# Engineering an antibody Fv against a YdhG-like domain: a mutant-by-mutant review

The target is a YdhG-like domain-containing protein from Bacillales. The binder is an antibody Fv, and its residues are numbered sequentially along each chain.

Target sequence: MHPVKDPQVDEFIERLENPVQDIVSELRTLVFEAYPEMDEGFKWDKPSYAKEGLVCYMQTAKGHVNFGFYRGAELRDESNLLEGDGKKMRHVRLNRTDEIKSDELKLLIWDAVELNRK

Starting binder, VH and VL: VH: QVQLQQSAAELARPGASVKMSCKASGYTYDSFEFHWVKQRPGQGLEWIGYITSDGRFLEYNQNFKDKTTLTADKSSSTAYMQLNSLTSEDSAVYYCARNGKGGELAYWGQGTLVTVSA VL: DIVLTQSPASLAVSLGQRATISCRASESVRNDFGDQLNWFQQTPGQPPKLLIYGASNLASGVPARFSGSGSGTDFSLNIHPMEEDDTAMYFCQQLDPSSQTFGGGTKLEIK

A model of the two together, with the target as the first chain:
């Protein structure tokens, strides 16, 4: 199975400045490494990912990226990576690419997909 | 200028199905969401769900999950909603709406009146 | 689901005066994307028209006499000065990505 990438996300990434550009690019790769059949889109002016429901998003700001989960409050988050105080959404704040905990995030992505399947 | 043109009014018997359409034109993005909203005469608005213009993302209001089927045809910029197993409770105007960049329902079709008559 | 309660159900306001419509949510509508509360106007026989999004942002083409305020659970739509064309139903809406709800509506008319 190979990923289907959304051209709007390509253009979004091209216009970003570093370190945000590098963070988003690595997160995008990570999402598809965790789940190759993930559906990529561009929603709410940001990259958004779904599989049988909403999974995760990338919210960019000056100097950082929030890698978010639409149903984050329902995730076990055994590594305590998630922050936020909304009813459903949680995110990981990333200021540099070396803060990306790939294995832990892949597990969260997989768990978020499985949450939509229950 | 974004415009949404909906199909003509439907008259149906209980137990039948109807399929209505919503065609978008003048849009500013390659990918956007078609939302569907029900309004019974003299009553408020009920969100049914959405589907993206490419058909990759969709969500249903749980109350409409078994009543409705949403589809989209990317090549014609048209979304469809099928209502199944019609009852008098399904008699309403059904609006389609399209999101703006922030997810807000900025553009609305003229509505399709469905009348279910024994 | 988040329940939106609008008040008053009906309001009559003199031309040129201020109309204020309230929307209270049963729980906070704030998420990572901000306060997810919109306002719509609907005249008889017409589709809803977006007035305000994200609690306080004026939608394109909407006159500046419309404004929105509030956060969390308590929101208001303000119309000043009231004009004849403002006679309509007004609805608030919350936008959870997986579930959206509308308030019951407020009928606004000229006194």
């Amino acid at each position: 199975m190979h990923p289907v990438k959304d051209p709007q996300v390509d253009e979004f990434i091209e216009r970003l400045e570093n370190p945000v550009q590098d963070i988003v690019s690595e997160l995008r790769t990570l999402v598809f490494e965790a789940y190759p059949e993930m559906d990529e889109g561009f929603k709410w002016d940001k990259p958004s990912y779904a599989k049988e429901g909403l999974v995760c998003y990338m919210q960019t700001a000056k100097g950082h990226v929030n890698f978010g989960f639409y149903r984050g409050a329902e995730l076990r988050d055994e590594s305590n990576l998630l922050e936020g105080d909304g009813k459903k959404m949680r995110h990981v704040r990333l200021n540099r690419t070396d803060e990306i905990k790939s294995d832990e995030l892949k597990l969260l992505i997989w768990d978020a997909v499985e949450l939509n399947r229950k | 200028q974004v415009q949404l043109q909906q199909s003509a009014a439907e008259l149906a018997r209980p137990g039948a199905s109807v399929k209505m359409s919503c065609k978008a034109s003048g849009y500013t993005y390659d990918s956007f969401e078609f939302h569907w909203v029900k309004q019974r005469p003299g009553q408020g608005l009920e969100w049914i769900g959405y589907i993206t213009s490419d058909g990759r993302f969709l969500e249903y209001n749980q109350n409409f999950k078994d009543k409705t089927t949403l589809t989209a045809d990317k090549s014609s910029s048209t979304a469809y909603m099928q209502l199944n197993s019609l009852t008098s409770e399904d008699s309403a105007v059904y609006y389609c709406a399209r999101n703006g960049k922030g997810g807000e329902l900025a553009y609305w079709g003229q509505g399709t009146l469905v009348t279910v008559s024994a | 689901d988040i329940v939106l309660t609008q008040s008053p159900a009906s309001l009559a306001v003199s031309l040129g005066q201020r109309a204020t419509i309230s929307c209270r949510a049963s729980e906070s509508v704030r998420n990572d994307f901000g306060d997810q509360l919109n306002w719509f106007q609907q005249t008889p026989g017409q589709p809803p028209k977006l007035l305000i999004y994200g609690a306080s942002n004026l939608a394109s083409g909407v006159p500046a006499r419309f404004s929105g305020s509030g956060s969390g659970t308590d929101f208001s739509l303000n119309i000043h000065p009231m004009e004849e064309d403002d006679t309509a139903m007004y609805f608030c809406q919350q936008l959870d990505p997986s579930s959206q709800t509308f308030g019951g509506g407020t009928k606004l008319e000229i006194k």

The site centers on the strands around target Asp39–Lys43 and Ser48–Ala50, the neighboring Trp44–Asp45 loop, and a second loop at Lys87–Met89. It mixes positive charge (Lys43, Lys87, Lys88) with aromatic and greasy surface (Trp44, Tyr70, Met89). In the starting design, VH Glu33 pairs with target Lys43, while VH Phe57 lies across the strands. On the other chain, VL Glu27 and Asp96 form salt bridges with target Lys87 and Lys88, VL Asp32 hydrogen-bonds to target Tyr57 and His91, and VL Phe33 sits among target Trp44, Tyr57, Tyr70 and Met89.

Every structure and binding outcome here is computed; none has been measured.

## 1. VH S31K + VH K101L + VH G103D + VL D32G

When these four mutations are introduced into the template, binding to the target is predicted to decline sharply, so the template stays. VL Asp32, in CDR-L1, hydrogen-bonds to target Tyr57 and His91, with its backbone bonded to Gln59. VH Lys101 shares a backbone hydrogen bond with target Asp45, while VH Ser31 and Gly103 make only slight contact. The mutant yields no reliable pose, so its new contacts can't be read. Glycine has no side chain to replace the aspartate's polar contacts, which may contribute, but the four changes are not separated.

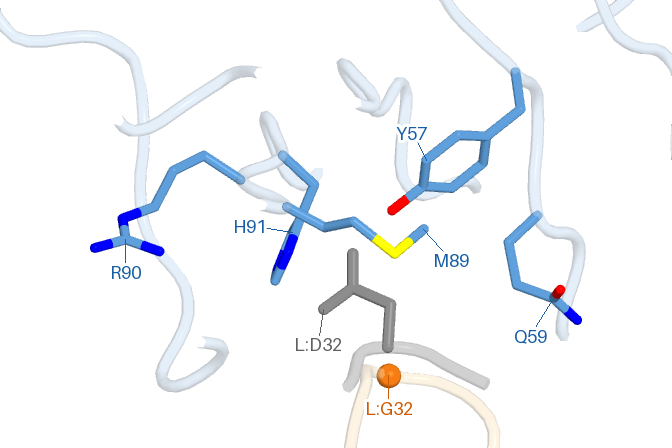
VL D32G in close-up, with the old side chain gray, the new one orange, and target residues including Tyr57, Gln59 and His91 blue. The close-ups each come from a single predicted structure, whose polar contacts are dashed; the text follows the consensus of the predictions, so the two can differ.

## 2. VH R56K + VL L95N

If the binder takes on R56K in CDR-H2 and L95N in CDR-L3, its engagement with the target is expected to be enhanced, and this mutant becomes the template. VH Arg56 only brushes target Val4, Asp39 and Glu40. Lys56 instead forms a salt bridge with target Asp6 and hydrogen-bonds to the backbone of Glu40. VL Leu95 has no steady contact, whereas Asn95 rests against target Trp44. A positive charge placed beside Asp6 plausibly helps, though the pair is only tested together.

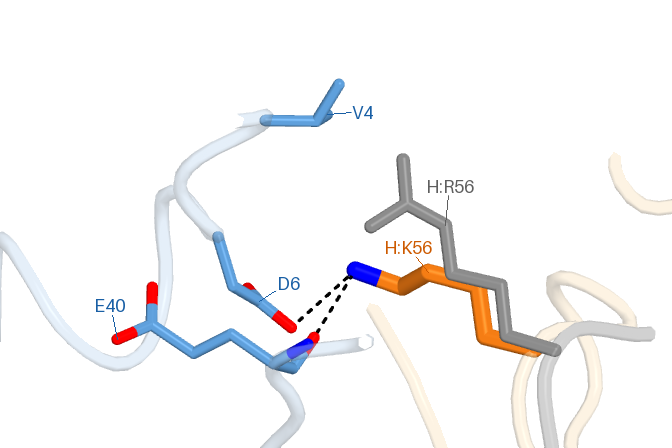
VH R56K near target Val4, Asp6 and Glu40.

## 3. VH E33G + VH F57Y

If the binder undergoes E33G in CDR-H1 and F57Y in CDR-H2, its complex with the target is predicted to form far less readily, and the template is kept. Gly33 gives up the salt bridge that Glu33 makes with target Lys43. Phe57 covers a broad patch from target Asp39 to Leu54, but Tyr57 touches only Glu52 and Gly53, and the whole pose shifts. Losing a negative charge opposite Lys43 is a likely cost. The added hydroxyl at position 57 may also suit the patch poorly; the two effects cannot be divided.

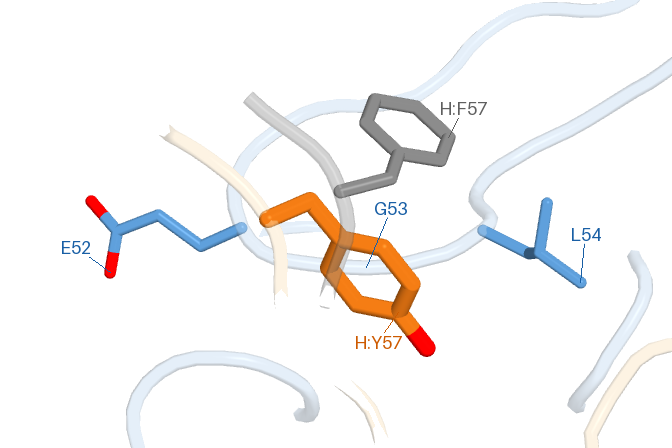
VH F57Y near target Glu52, Gly53 and Leu54, with the old binder laid onto the new pose.

## 4. VH Y50Q + VH K56R

When Y50Q and K56R, both in CDR-H2, are introduced into the template, binding to the target is predicted to decline, so neither is carried forward. VH Tyr50 has slight contact with target Lys43 and Leu54; Gln50 keeps only a touch of Lys43. Arg56 remains positively charged but trades the Asp6 salt bridge for one with target Asp39. Nearby, VH Phe57 loses its contacts with target Glu40, Gly41 and Ser48. That smaller nonpolar contact may explain part of the drop, whichever mutation causes it.

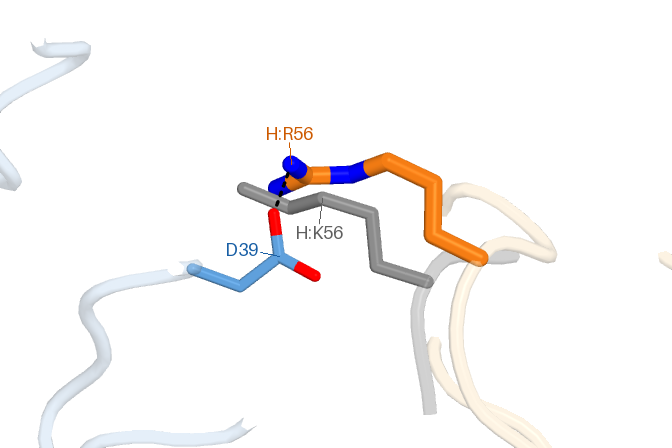
VH K56R near target Asp39, with the old binder laid onto the new pose.

## 5. VH D54K + VL F33V + VL Q36F + VL D96Q

If the binder takes on these four mutations, its engagement with the target is expected to be severely impaired, and the template remains. VL Phe33, in CDR-L1, touches target Trp44, Lys46, Tyr57, Gln59, Tyr70 and Met89. VL Asp96 forms a salt bridge with target Lys88, VL Gln36 grazes Trp44, and VH Asp54 sits near the like-charged Asp6. The mutant's pose is too uncertain to show what replaces these contacts. Valine is smaller and lacks an aromatic ring, while glutamine lacks the charge to pair with Lys88; either could matter.

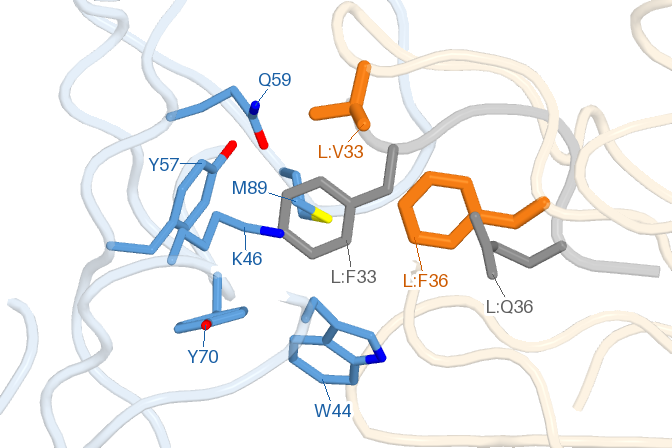
VL F33V and VL Q36F near target Trp44, Tyr57, Tyr70 and Met89.

## 6. VL R30Q + VL D32L

If the binder undergoes R30Q and D32L, both in CDR-L1, its complex with the target is predicted to form far less readily, and the template is unchanged. VL Arg30 only skims target Gly86 and Lys87. VL Asp32 does much more, hydrogen-bonding to target Tyr57 and His91 and lying against Met89. No trustworthy pose emerges for the mutant. Leucine cannot make the aspartate's side-chain hydrogen bonds, a plausible reason for the drop, although R30Q is present too.

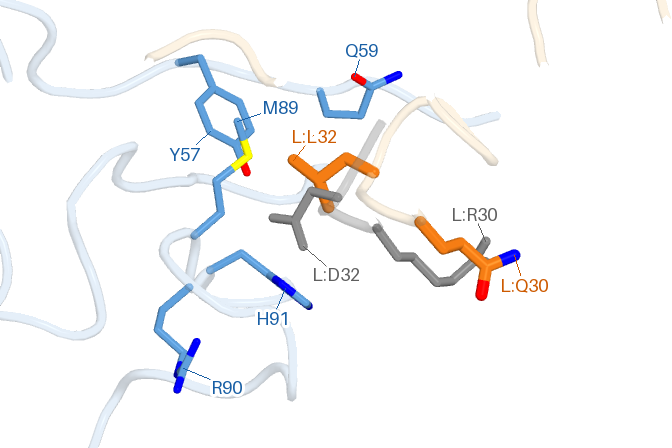
VL D32L and VL R30Q near target Tyr57, Gln59, Met89 and His91.

## 7. VH G102A + VL S99T

When G102A in CDR-H3 and S99T in CDR-L3 are introduced into the template, binding to the target is predicted to improve, and both mutations are carried forward. The contacts change little: VH residue 102 grazes target Trp44 before and after, and VL Thr99 gains a slight touch of Lys88. Elsewhere, VH Glu33 loses some contact with target Lys43, and VH Phe57 loses Glu40. These contacts do not explain the gain.

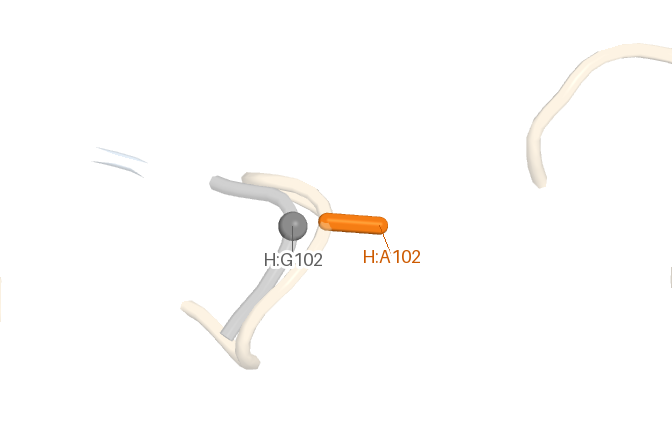
VH G102A, with no target residue close enough to be drawn.

## 8. VH T52S + VH S53N

If the binder takes on T52S and S53N, both in CDR-H2, its engagement with the target is expected to be preserved, with no clear gain, so the template stays. Neither original residue has steady target contact. Ser52 now grazes target Lys43, while Asn53 remains uninvolved. VH Lys56 shifts from target Asp6 to Asp39, and VL Asn95 leaves Trp44, but VH Glu33 and Phe57 recover contacts with Lys43 and Glu40. These exchanges may roughly balance.

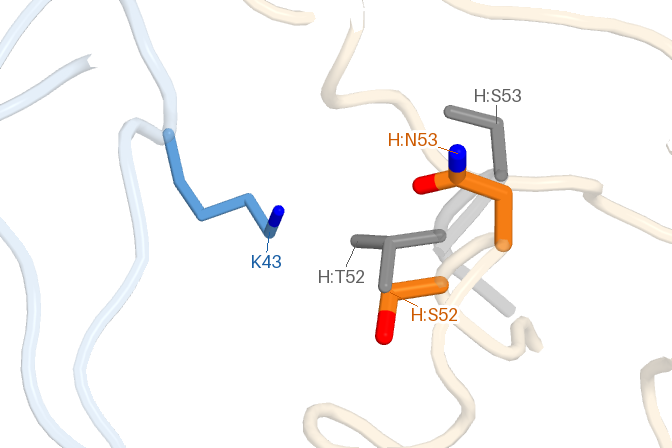
VH T52S and VH S53N near target Lys43.

## 9. VH D30L + VL P97Y

If the binder undergoes D30L in CDR-H1 and P97Y in CDR-L3, its complex with the target is predicted to form less readily, and the template is retained. VH Leu30 keeps contact with target Gln8 and adds Phe42. VL Pro97 has a backbone hydrogen bond to target Lys43 and rests against Trp44, Tyr70 and Met89; Tyr97 keeps only the last two. VH Tyr50 also loses its hydrogen bond to Lys43. The bulkier tyrosine may fit this shared patch less well, but D30L is not ruled out as a cause.

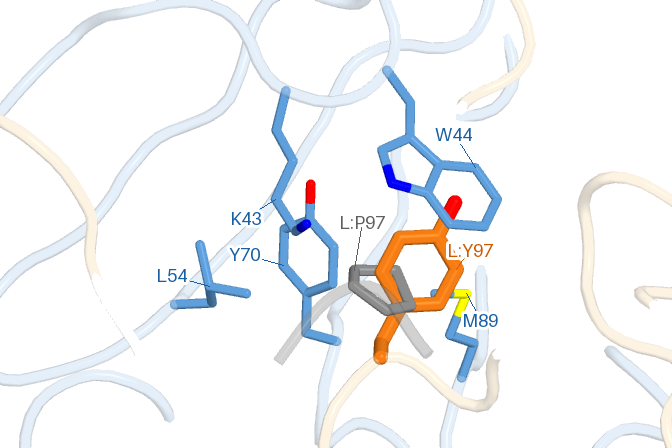
VL P97Y near target Lys43, Trp44, Tyr70 and Met89.

## 10. VH F57Y + VH A102L + VL S98R + VL T99S

When these four mutations are introduced into the template, binding to the target is predicted to decline sharply, so none is adopted. VH Tyr57 again leaves the strand patch for target Glu52 and Gly53. VH Leu102 gains contact with target Asp45, and VL Ser99 still only grazes Lys88. VL Arg98 lies against target Arg71, placing two positive charges close together. That repulsion and the displaced aromatic ring are both plausible costs.

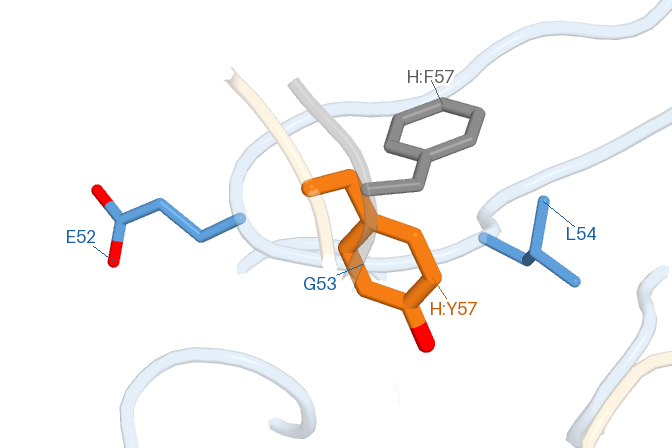
VH F57Y near target Glu52, Gly53 and Leu54, with the old binder laid onto the new pose.

## 11. VH K56R + VH F57L + VH G103S + VL D32E

If the binder takes on these four mutations, its engagement with the target is expected to be impaired, and the template holds its place. VH Arg56 keeps the salt bridge with target Asp6, and VH Ser103 gains a hydrogen bond to the backbone of Trp44. VL Glu32 keeps its hydrogen bonds to target Tyr57 and His91 but no longer lies against Tyr57. VH Leu57 touches only target Asp39 and Gly41, losing Lys43, Ser48 and Ala50. Leucine's lack of an aromatic ring may account for some of the loss.

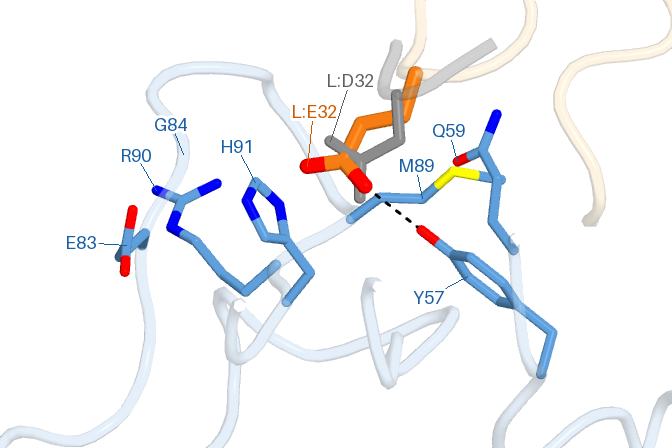
VL D32E near target Tyr57, Gln59, Met89 and His91.

## 12. VH Y50R + VL N95A

If the binder undergoes Y50R in CDR-H2 and N95A in CDR-L3, its complex with the target is predicted to form far less readily, and the template stands. VH Tyr50 hydrogen-bonds to target Lys43; Arg50 loses that bond and merely brushes Trp44 and Leu54. VL Ala95 loses Asn95's contact with target Trp44. VH Lys56 also drops its bonds to Asp6 and Glu40. Arginine brings positive charge toward a lysine-bearing surface, a possible penalty, but the pair leaves the cause shared.

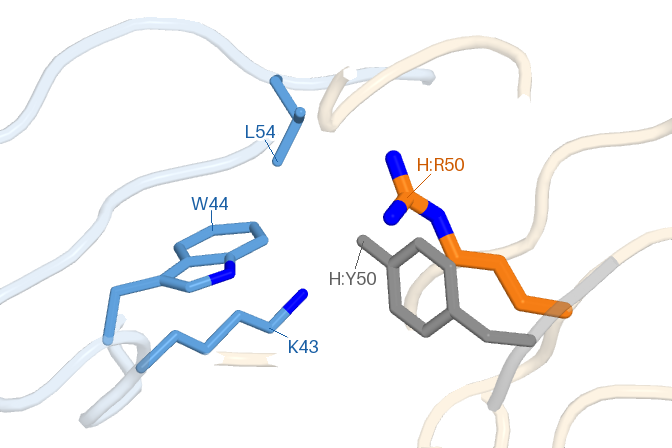
VH Y50R near target Lys43, Trp44 and Leu54.

## 13. VH S31G + VL F33K

When S31G in CDR-H1 and F33K in CDR-L1 are introduced into the template, binding to the target is predicted to decline sharply, and the template is unchanged. VH Ser31 has a backbone hydrogen bond to target Gln8. VL Phe33 sits against target Trp44, Lys46, Tyr57, Gln59 and Met89. The mutant gives no dependable pose. Lysine would put a charge where an aromatic ring meets mostly aromatic and nonpolar residues, with Lys46 nearby; this probably hurts, though S31G may contribute.

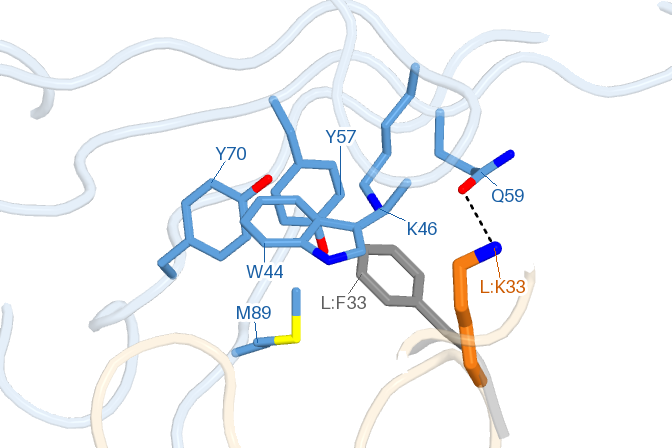
VL F33K near target Trp44, Lys46, Tyr57 and Met89.

## 14. VH F32Y + VH T52S + VH G55S + VL D35E

If the binder takes on these four mutations, its engagement with the target is expected to be enhanced, and the mutant becomes the new template. VH Tyr32 and Ser52 each gain slight contact with target Lys43, while VH Ser55 and VL Glu35 make no steady contact. Around them, the backbone of VH Ser31 moves its hydrogen bond from target Gln8 to Lys43, VH Glu33 regains contact with Lys43, and VH Tyr50 now rests against Trp44. VH Lys56 loses its Asp6 salt bridge. Closer engagement of Lys43 may outweigh that loss, but no single mutation earns the credit.

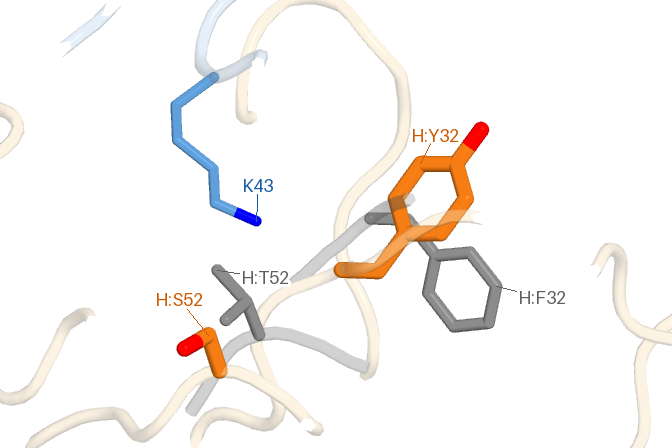
VH F32Y and VH T52S near target Lys43.

## 15. VH Y50P + VH F57L + VH K101R + VL E27L

If the binder undergoes these four mutations, its complex with the target is predicted to form far less readily, so the template is kept. VH Pro50 loses target Trp44, and VH Leu57 loses Glu40, Ser48 and Leu54. VL Leu27 still touches target Lys87 but cannot form Glu27's salt bridge. VH Arg101 gains a salt bridge with target Asp45, yet also sits near the like-charged Arg15. The lost aromatic contacts and the lost charge pair are both reasonable suspects.

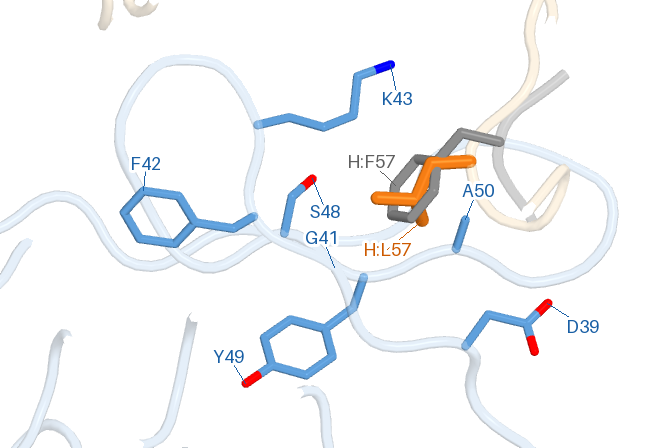
VH F57L near target Gly41, Lys43, Ser48 and Ala50.

## 16. VH D30P + VH Y50G + VH K101E + VH G103Y

When these four mutations are introduced into the template, binding to the target is predicted to decline sharply, and the template does not change. VH Pro30 gains contact with target Gln8, and VH Tyr103 adds contacts with Lys43 and Trp44. Against that, VH Gly50 loses Trp44, and Glu101 loses the backbone hydrogen bond to Asp45. Removing the aromatic side chain at position 50 may cost more than the new tyrosine returns, though the contacts do not settle it.

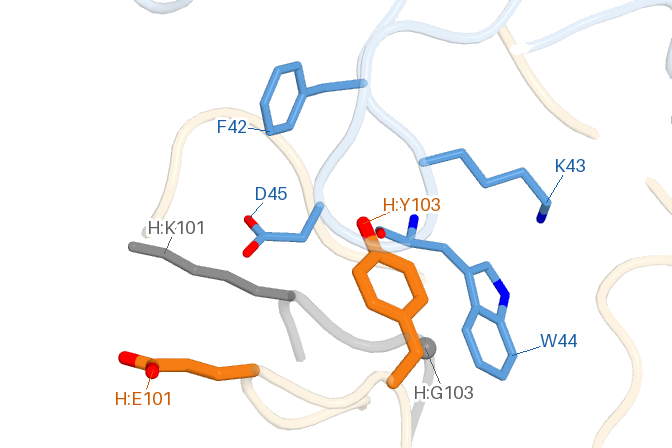
VH G103Y and VH K101E near target Lys43, Trp44 and Asp45.

## 17. VH Y50I + VH A102V + VL E27M + VL F33Q

If the binder takes on these four mutations, its engagement with the target is expected to be severely impaired, and the template remains in place. VH Ile50 still lies against target Trp44, and VH Val102 makes only slight contact. VL Met27 keeps touching target Lys87 without the salt bridge. VL Gln33 loses Trp44, Lys46, Tyr57, Tyr70 and Met89, keeping contact only with Gln59. A polar side chain is a poor substitute for an aromatic ring in that pocket, which probably contributes.

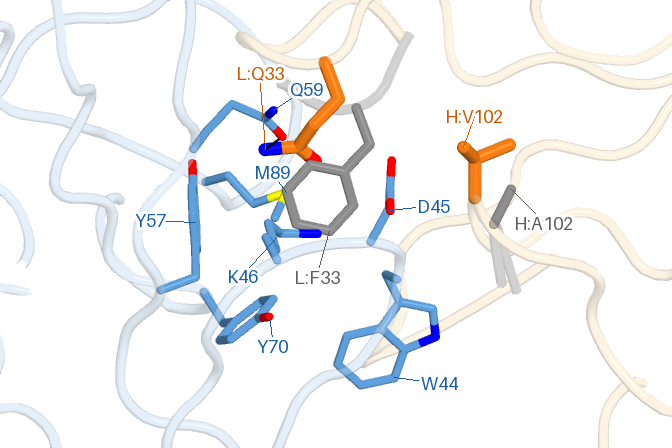
VL F33Q and VH A102V near target Trp44, Tyr57, Tyr70 and Met89.

## The final design

The best design overall is the mutant from section 14. It combines VH F32Y + T52S + G55S + R56K + G102A with VL D35E + L95N + S99T, and its predicted binding is far better than the starting design's.

Final binder, VH and VL: VH: QVQLQQSAAELARPGASVKMSCKASGYTYDSYEFHWVKQRPGQGLEWIGYISSDSKFLEYNQNFKDKTTLTADKSSSTAYMQLNSLTSEDSAVYYCARNGKAGELAYWGQGTLVTVSA VL: DIVLTQSPASLAVSLGQRATISCRASESVRNDFGEQLNWFQQTPGQPPKLLIYGASNLASGVPARFSGSGSGTDFSLNIHPMEEDDTAMYFCQQNDPSTQTFGGGTKLEIK

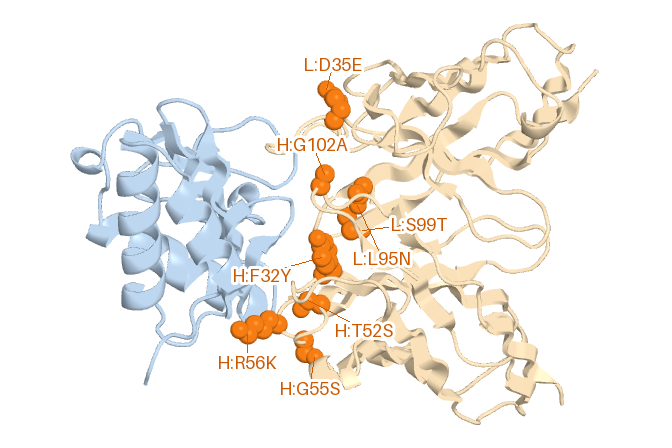
The whole final complex, with the target pale blue, the binder pale orange, and side chains that differ from the start shown as orange spheres.

## What this target wants from a binder

Every mutant combines mutations, so these lessons are what the predictions favor, not isolated effects.

The clearest is an aromatic, uncharged side chain at VL position 33, facing target Trp44, Tyr57, Tyr70 and Met89. Valine, lysine and glutamine all appear in sharply weaker predicted mutants. VH position 57 favors phenylalanine against the target strands: tyrosine moves away both times, and leucine covers less. At VH position 50, tyrosine is the safest choice near Lys43 and Trp44; none of its five replacements appears in an improved mutant.

Charge matters too. VL position 32 favors aspartate for target Tyr57 and His91, and even glutamate comes with a decline. Negative residues at VH 33, VL 27 and VL 96 suit target Lys43, Lys87 and Lys88. At VH 56, lysine looks better than arginine near Asp6 and Asp39, although both are positive and the contacts do not fully explain the preference.

VH Lys101 and VL Pro97 are best left alone, since every mutant that changes them is predicted to weaken. Avoid positive charge at VL 98, close to target Arg71. Small changes at the edge of the interface, such as those at VH 52, 55 and 102, look better tolerated, but alanine seems to be the limit at VH 102: leucine and valine there both accompany sharp declines. New contacts alone are a poor guide, because several weaker mutants gain them while losing the core ones.